# Side-chain replacements in a minibinder against gamma-glutamylcyclotransferase

The target is gamma-glutamylcyclotransferase from a Gemmatimonadota bacterium.

Target sequence: MMKPPVLYHGSQDKTSRLEPRPAGGVGPDGDQLTAVYATHLKNIAIAFSLPIRPIGEGCSFGLDLGIERPEDLNEYIEPRIDLEVGSLDLDRPGYVYVLPSDAFEPVDPWQWASSEPVEPVEVIEIDPKRYAHWIRDRRRPGFASP

Starting binder: MKRKLSKEDIRRVKVIPEMLKKGEYAFYVFIVDKDGKEYLFTYESRGGFDEDSFAKALEKALEELSR

Co-folded model of the target and the binder:
Amino acid sequence: MMKPPVLYHGSQDKTSRLEPRPAGGVGPDGDQLTAVYATHLKNIAIAFSLPIRPIGEGCSFGLDLGIERPEDLNEYIEPRIDLEVGSLDLDRPGYVYVLPSDAFEPVDPWQWASSEPVEPVEVIEIDPKRYAHWIRDRRRPGFASP
Amino acid sequence: MKRKLSKEDIRRVKVIPEMLKKGEYAFYVFIVDKDGKEYLFTYESRGGFDEDSFAKALEKALEELSR
Repeated sequence: MMKPPVLYHGSQDKTSRLEPRPAGGVGPDGDQLTAVYATHLKNIAIAFSLPIRPIGEGCSFGLDLGIERPEDLNEYIEPRIDLEVGSLDLDRPGYVYVLPSDAFEPVDPWQWASSEPVEPVEVIEIDPKRYAHWIRDRRRPGFASP
Repeated sequence: MKRKLSKEDIRRVKVIPEMLKKGEYAFYVFIVDKDGKEYLFTYESRGGFDEDSFAKALEKALEELSR
């Protein structure tokens, strides 16, 4: 895959620099999340920018990517988001960080990782009210039934 | 069924962190390919609802699919 010149990272937090961190990984002791992750799919980064907070034990956040043509940004992906009632704060902004792609390497079809800190070239403030239509089925915020 | 999946072979991806207790999450990664075959992967995590943790869980699931 040809590397795009910029990548996107969504976050609820405002920051001037994205740092690779060992905390917050997936898996057991060997899980070393020492990277900054980003995507070339802006709508996916927007989904991660939404001000969603766990409201207690058993709370979940289901993100359904609805992927049909993920590499074609002219043909956008509209993610579907399953949330516990009360988990979204429509009065807070989110942030999409526009990142130079230089230090990133591909890790899967949608995701890129940098082991180095990355300074954004632009920060896009996201109004979560504009994306409320992505939030749908709150009846089953956890498992999809396989 | 064990063939390497490309972006064009994947129809749906759903990633679901569930908070089990403070600082402890279970990640469920649900994937459907373009033939309608369904896959479910489950991982423990110390991360939560952030992009990095989602991306890591999805990366692990896709690696297992393509082995």

All structures and binding effects here are computed, and experiments might show otherwise.

## 1. Binder positions 12, 58 and 59

The first variant changes arginine 12 to lysine, leucine 58 to valine and glutamate 59 to glycine. Predicted affinity falls sharply, and no reliable pose emerges. Originally, Arg12 forms a salt bridge with target Asp64, Leu58 rests against target Trp110 and Gln111, and Glu59 hydrogen-bonds to target Tyr37. Disturbing any of these could contribute.

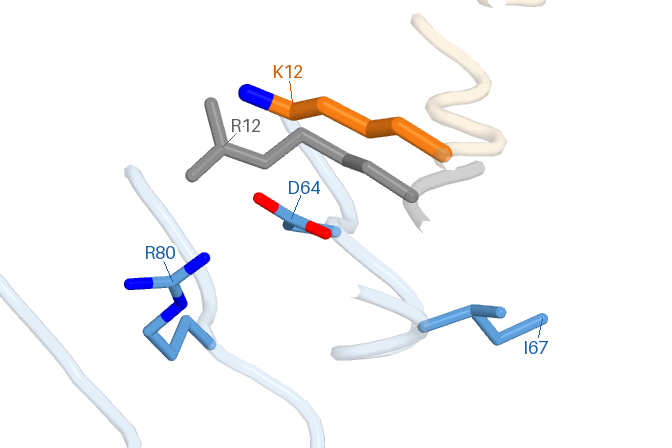
Arginine 12 to lysine (old side chain gray, new orange), with target Asp64, Ile67 and Arg80 in blue. Throughout, dashed lines are the polar contacts of just the one model drawn; the description keeps to bonds found in a majority of the models.

## 2. Binder positions 8, 46 and 49

Changing glutamate 8 to glutamine, arginine 46 to leucine and phenylalanine 49 to methionine makes the modelled interaction much weaker, leaving placement uncertain. Of the three, only Phe49 starts with substantial contacts, including target Ile52, Pro54 and Phe61. Flexible methionine may substitute poorly for its ring.

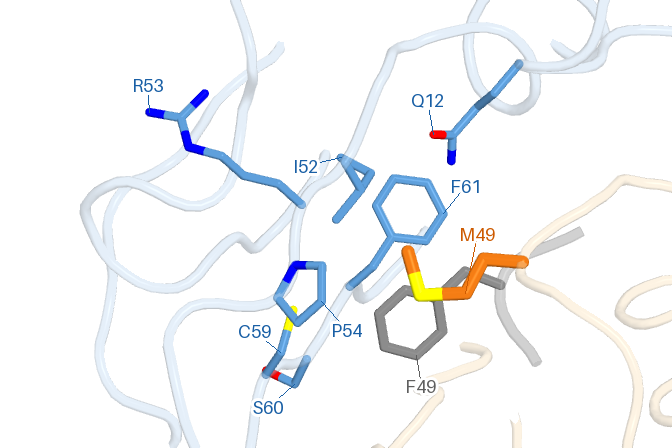
Phenylalanine 49 to methionine, with target Ile52, Pro54 and Phe61.

## 3. Binder positions 7, 14, 46 and 54

This variant takes lysine 7 to serine, lysine 14 to isoleucine, arginine 46 to proline and phenylalanine 54 to glutamate. Predicted affinity falls steeply, without a dependable pose. Plausible costs include removing Lys14's salt bridge to target Asp82 and bringing charge to the hydrophobic target patch of Phe48, Phe61 and Leu63, which Phe54 occupies.

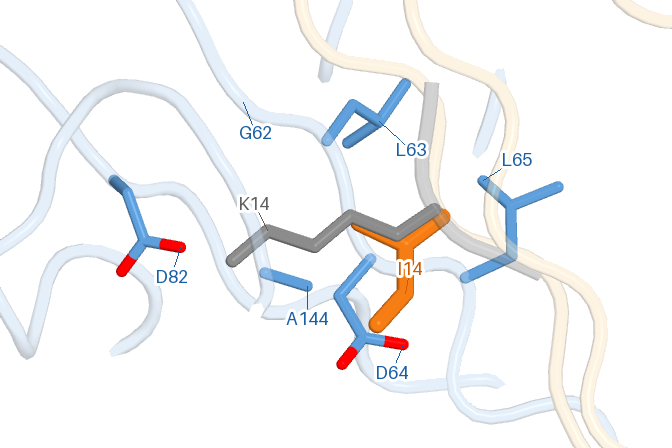
Lysine 14 to isoleucine, overlaid on the incumbent's pose, with target Asp64 and Asp82.

## 4. Binder positions 17 and 54

With proline 17 to tyrosine and phenylalanine 54 to methionine, the modelled interaction gets far weaker. Both original residues touch target Phe61, so packing there may suffer, although the new geometry is too uncertain to tell.

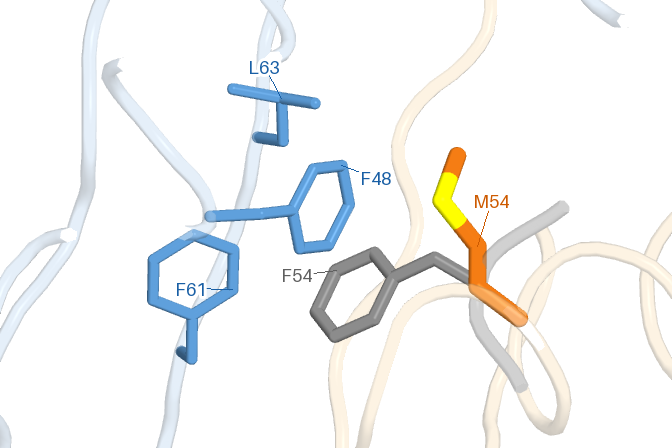
Phenylalanine 54 to methionine, with target Phe48, Phe61 and Leu63.

## 5. Binder positions 7, 14, 19 and 51

The replacements are lysine 7 to leucine, lysine 14 to arginine, methionine 19 to lysine and glutamate 51 to glutamine. Predicted affinity rises, making this variant the incumbent. Gln51 keeps a hydrogen bond to the target backbone at Gly10 and adds one at Tyr8, plausibly because an amide donates as well as accepts. Leu7 reaches target Trp110, and Arg14 preserves the bridge to target Asp82, while Lys19 loses steady contact. No replacement can be credited alone.

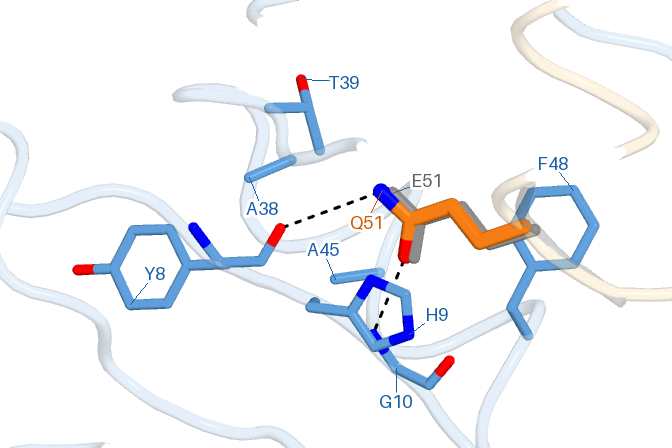
Glutamate 51 to glutamine, with target Tyr8, His9, Gly10 and Phe48.

## 6. Binder positions 51 and 54

Changing glutamine 51 to serine and phenylalanine 54 to leucine greatly weakens the modelled interaction and leaves the pose unresolved. Serine may be too short to reach the target backbone at Tyr8 and Gly10, and leucine offers target Phe48 no aromatic partner.

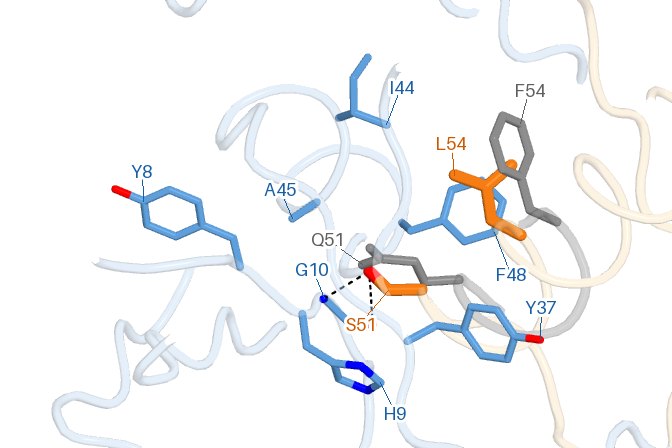
Glutamine 51 to serine and phenylalanine 54 to leucine, with target Tyr8, Gly10 and Phe48.

## 7. Binder positions 55, 56, 58 and 60

This variant combines alanine 55 to lysine, lysine 56 to asparagine, leucine 58 to tyrosine and lysine 60 to arginine. Predicted affinity falls heavily, with no trustworthy complex. The incumbent's helix sets Ala55 against target Tyr37 and Gln111, and Leu58 against target Trp110, where larger side chains may not fit.

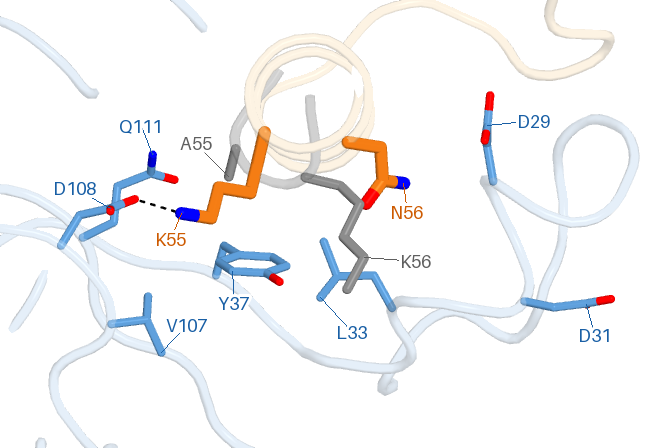
Lysine 56 to asparagine and alanine 55 to lysine, with target Leu33, Tyr37 and Gln111.

## 8. Binder positions 17 and 59

With proline 17 to alanine and glutamate 59 to lysine, the modelled interaction gets stronger, and both are carried forward. Ala17, which has the backbone NH that proline lacks, restores a backbone hydrogen bond to target Phe61 lost in variant 5. Binder Lys19 now pairs with target Gly58 and Cys59. Better strand pairing may outweigh position 59's lost hydrogen bond to target Tyr37.

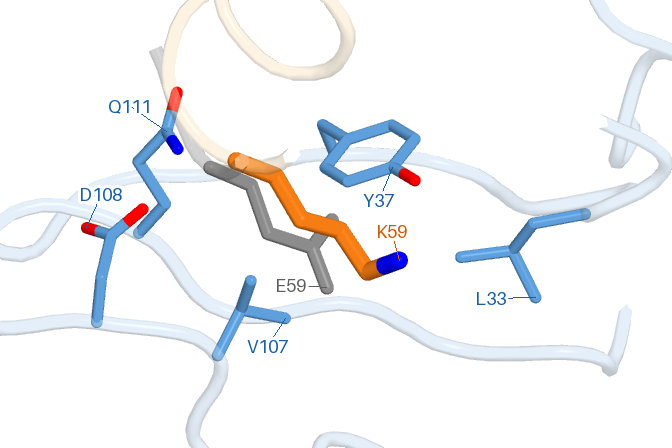
Glutamate 59 to lysine, with target Tyr37, Val107 and Asp108.

## 9. Binder positions 14 and 51

Taking arginine 14 to leucine and glutamine 51 to isoleucine makes predicted affinity fall sharply. The binder cannot be placed reliably, but these hydrocarbon side chains can reproduce neither Arg14's salt bridge, now to target Asp64, nor Gln51's hydrogen bonds to the target backbone.

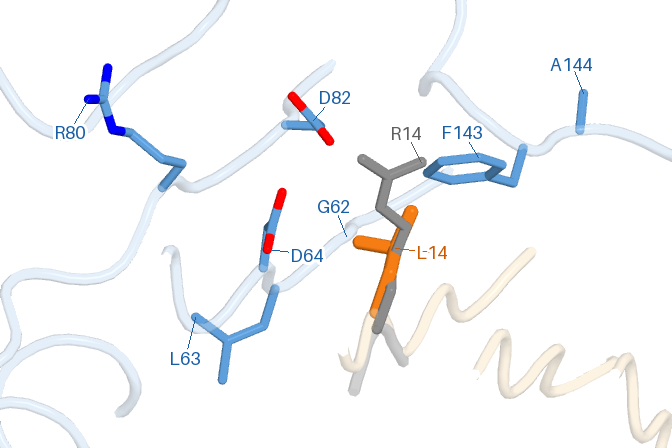
Arginine 14 to leucine, with target Asp64 and Asp82.

## 10. Binder positions 19, 28, 46 and 56

The variant changes lysine 19 to serine, tyrosine 28 to methionine, arginine 46 to threonine and lysine 56 to tyrosine. The modelled interaction gets much weaker, and the binder docks differently. Backbone bonds from position 19 to target Gly58 and Cys59, and from 46 to target Gly24, disappear. Met28 leaves target Phe143, and Tyr56 leaves target Tyr37. The rearrangement obscures individual causes.

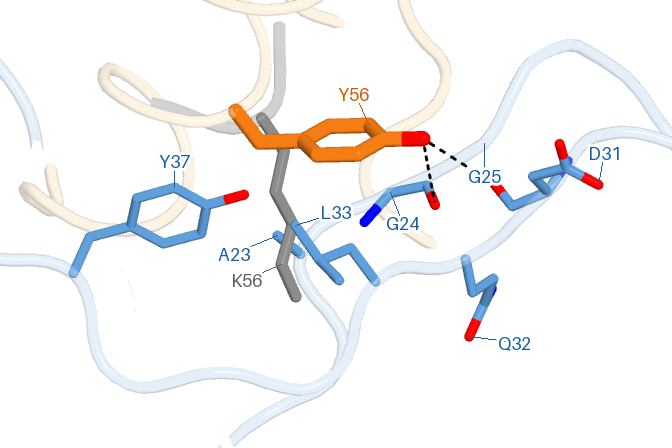
Lysine 56 to tyrosine, with target Ala23, Gly24 and Tyr37.

## 11. Binder positions 53 and 58

After changing serine 53 to tryptophan and leucine 58 to glutamine, predicted affinity falls markedly. Trp53 gains contact with the target's Gly25–Gly27 loop, but binder residues 43–45 lose contacts there, including a backbone hydrogen bond, suggesting that the ring displaces them. Polar Gln58 still touches target Trp110 but loses target Gln111.

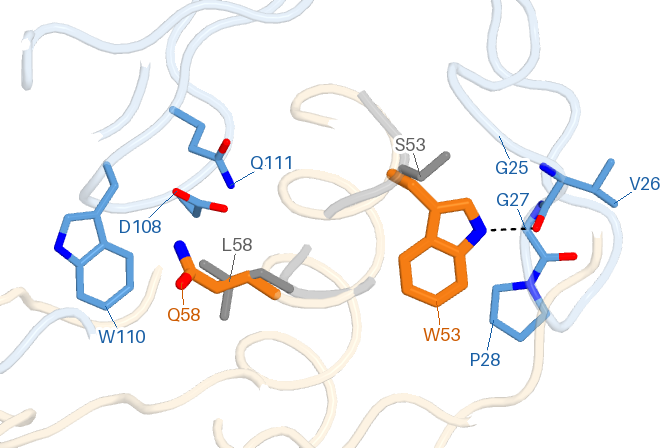
Leucine 58 to glutamine and serine 53 to tryptophan, with target Val26, Gly27 and Trp110.

## 12. Binder positions 7, 15, 28 and 51

Here the replacements are leucine 7 to isoleucine, valine 15 to isoleucine, tyrosine 28 to phenylalanine and glutamine 51 to alanine. The modelled interaction becomes far weaker, with no settled pose. Three changes are conservative, so losing Gln51's hydrogen bonds to target Tyr8 and Gly10 is a plausible, unproven contributor.

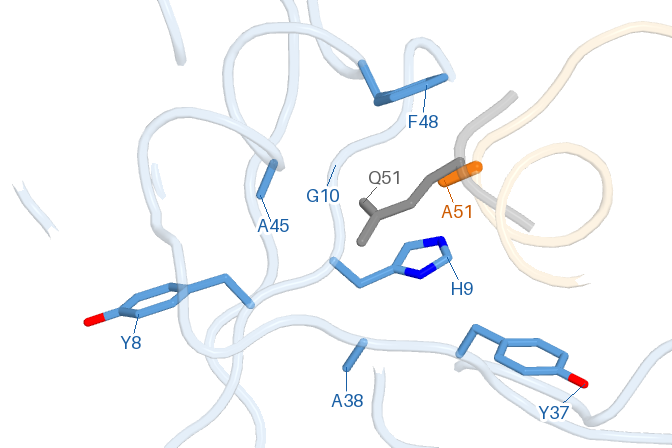
Glutamine 51 to alanine, with target Tyr8, His9 and Gly10.

## 13. Binder positions 30, 56 and 62

Changing phenylalanine 30 to arginine, lysine 56 to glutamate and leucine 62 to serine leaves predicted affinity essentially unchanged, and the incumbent stays. Glu56 gains a hydrogen bond to target Tyr37, perhaps offsetting packing lost between position 30 and target Phe143, and between 62 and target Asp108 and Trp110.

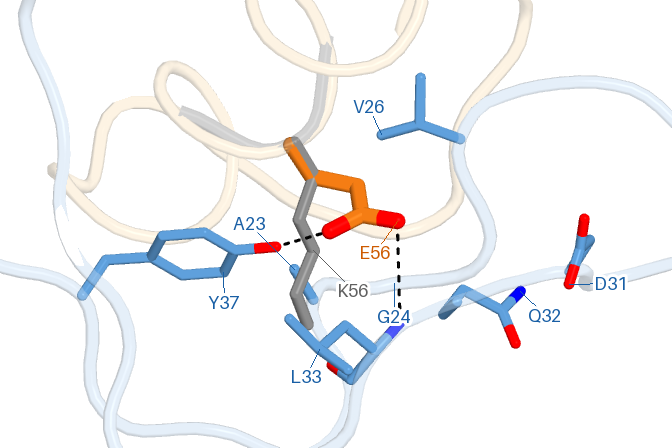
Lysine 56 to glutamate, with target Ala23, Val26 and Tyr37.

## 14. Binder positions 8, 13, 14 and 51

This variant takes glutamate 8 to serine, valine 13 to isoleucine, arginine 14 to tyrosine and glutamine 51 to glycine. The modelled interaction gets weaker. Ser8 remains peripheral, Ile13 adds packing against target Leu65 and Ile67, and Tyr14 trades a salt bridge for a hydrogen bond to target Asp82. These new contacts may partly compensate for Gly51's lost bonds to target Tyr8 and Gly10.

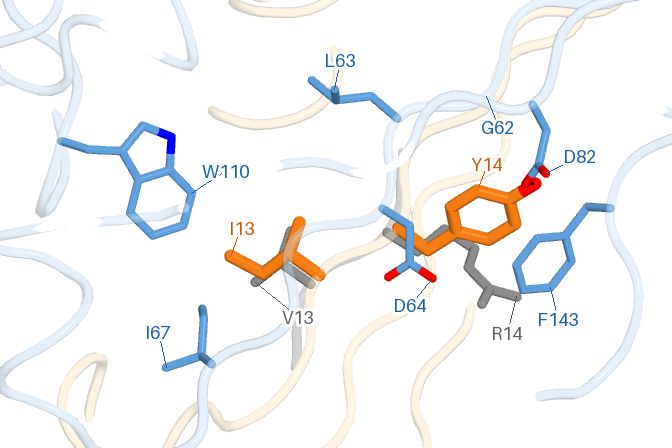
Arginine 14 to tyrosine and valine 13 to isoleucine, with target Asp64, Ile67 and Asp82.

## 15. Binder positions 45, 57 and 60

With serine 45 to methionine, alanine 57 to valine and lysine 60 to leucine, predicted affinity rises, giving a new incumbent. Whereas Lys60 only grazes the target, Leu60 lies against target Val26 and Leu33. Met45 keeps contact with that valine, and Val57 has no stable target partner. Hydrophobic coverage may explain the gain, alongside new hydrogen bonds from binder Lys56 to the target backbone at Arg21 and Pro22.

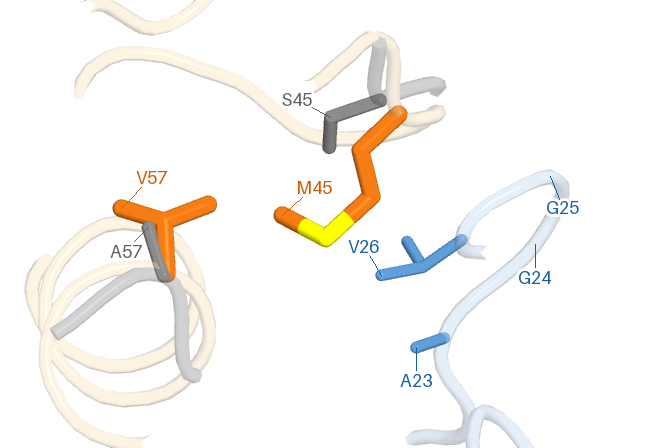
Serine 45 to methionine and alanine 57 to valine, with target Ala23 through Val26.

## 16. Binder positions 7, 12, 19 and 62

Changing leucine 7 to aspartate, arginine 12 to glycine, lysine 19 to asparagine and leucine 62 to phenylalanine makes the modelled interaction much weaker. Phe62 spreads across target Asp108–Trp110, but the binder shifts. Asp7 leaves target Pro109, positions 12 and 19 disengage, and backbone bonds to target Leu65 and Ile67 break. Flexible glycine may destabilize the pairing strand.

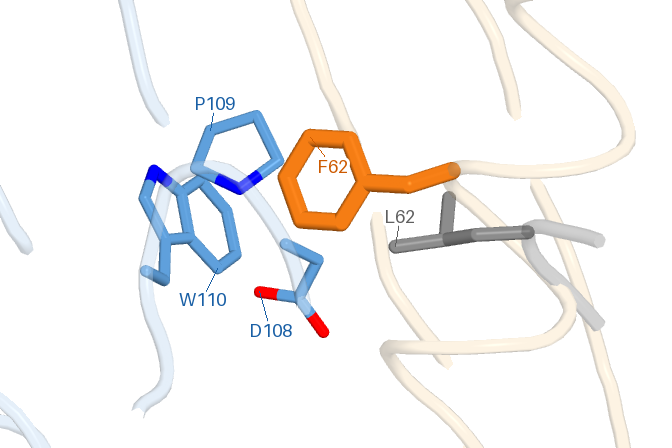
Leucine 62 to phenylalanine, with target Asp108, Pro109 and Trp110.

## What the predictions favor

Variant 15, which also carries the replacements of variants 5 and 8, is best overall. Its interface is confidently modelled, and its predicted affinity is far above the starting binder's.

Final binder: MKRKLSLEDIRRVRVIAEKLKKGEYAFYVFIVDKDGKEYLFTYEMRGGFDQDSFAKVLKLALEELSR

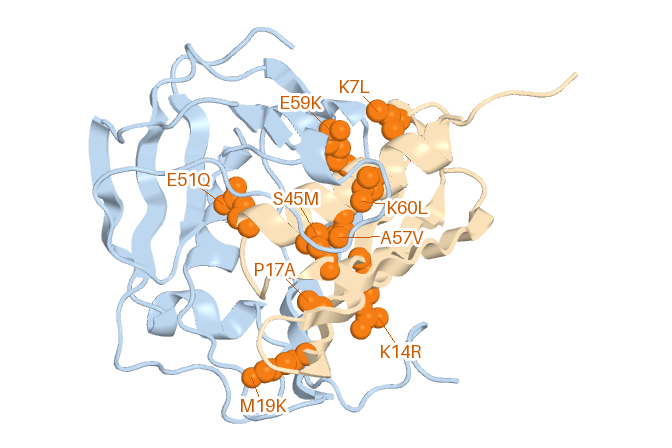
The final complex, with the target pale blue, the binder pale orange and the replaced side chains as orange spheres.

The predictions favor a binder strand, residues 11–19, whose backbone pairs with target residues 58–67. The best design has alanine at 17 and arginines at 12 and 14 facing target Asp64 and Asp82. Binder Phe49 and Phe54 cover the hydrophobic surface around target Phe61, while Gln51 offers an amide to the target backbone. The helix appears to suit a small residue at 55, leucine at 58 against target Trp110, and a hydrophobic residue at 60 against target Val26 and Leu33.

Changes to avoid include replacing binder Phe49, Gln51, Phe54 or Leu58, removing positive charge at 12 or 14, and adding bulk at 53 or 55. Each accompanies lower predicted affinity, though always alongside other replacements, so these preferences remain inferences.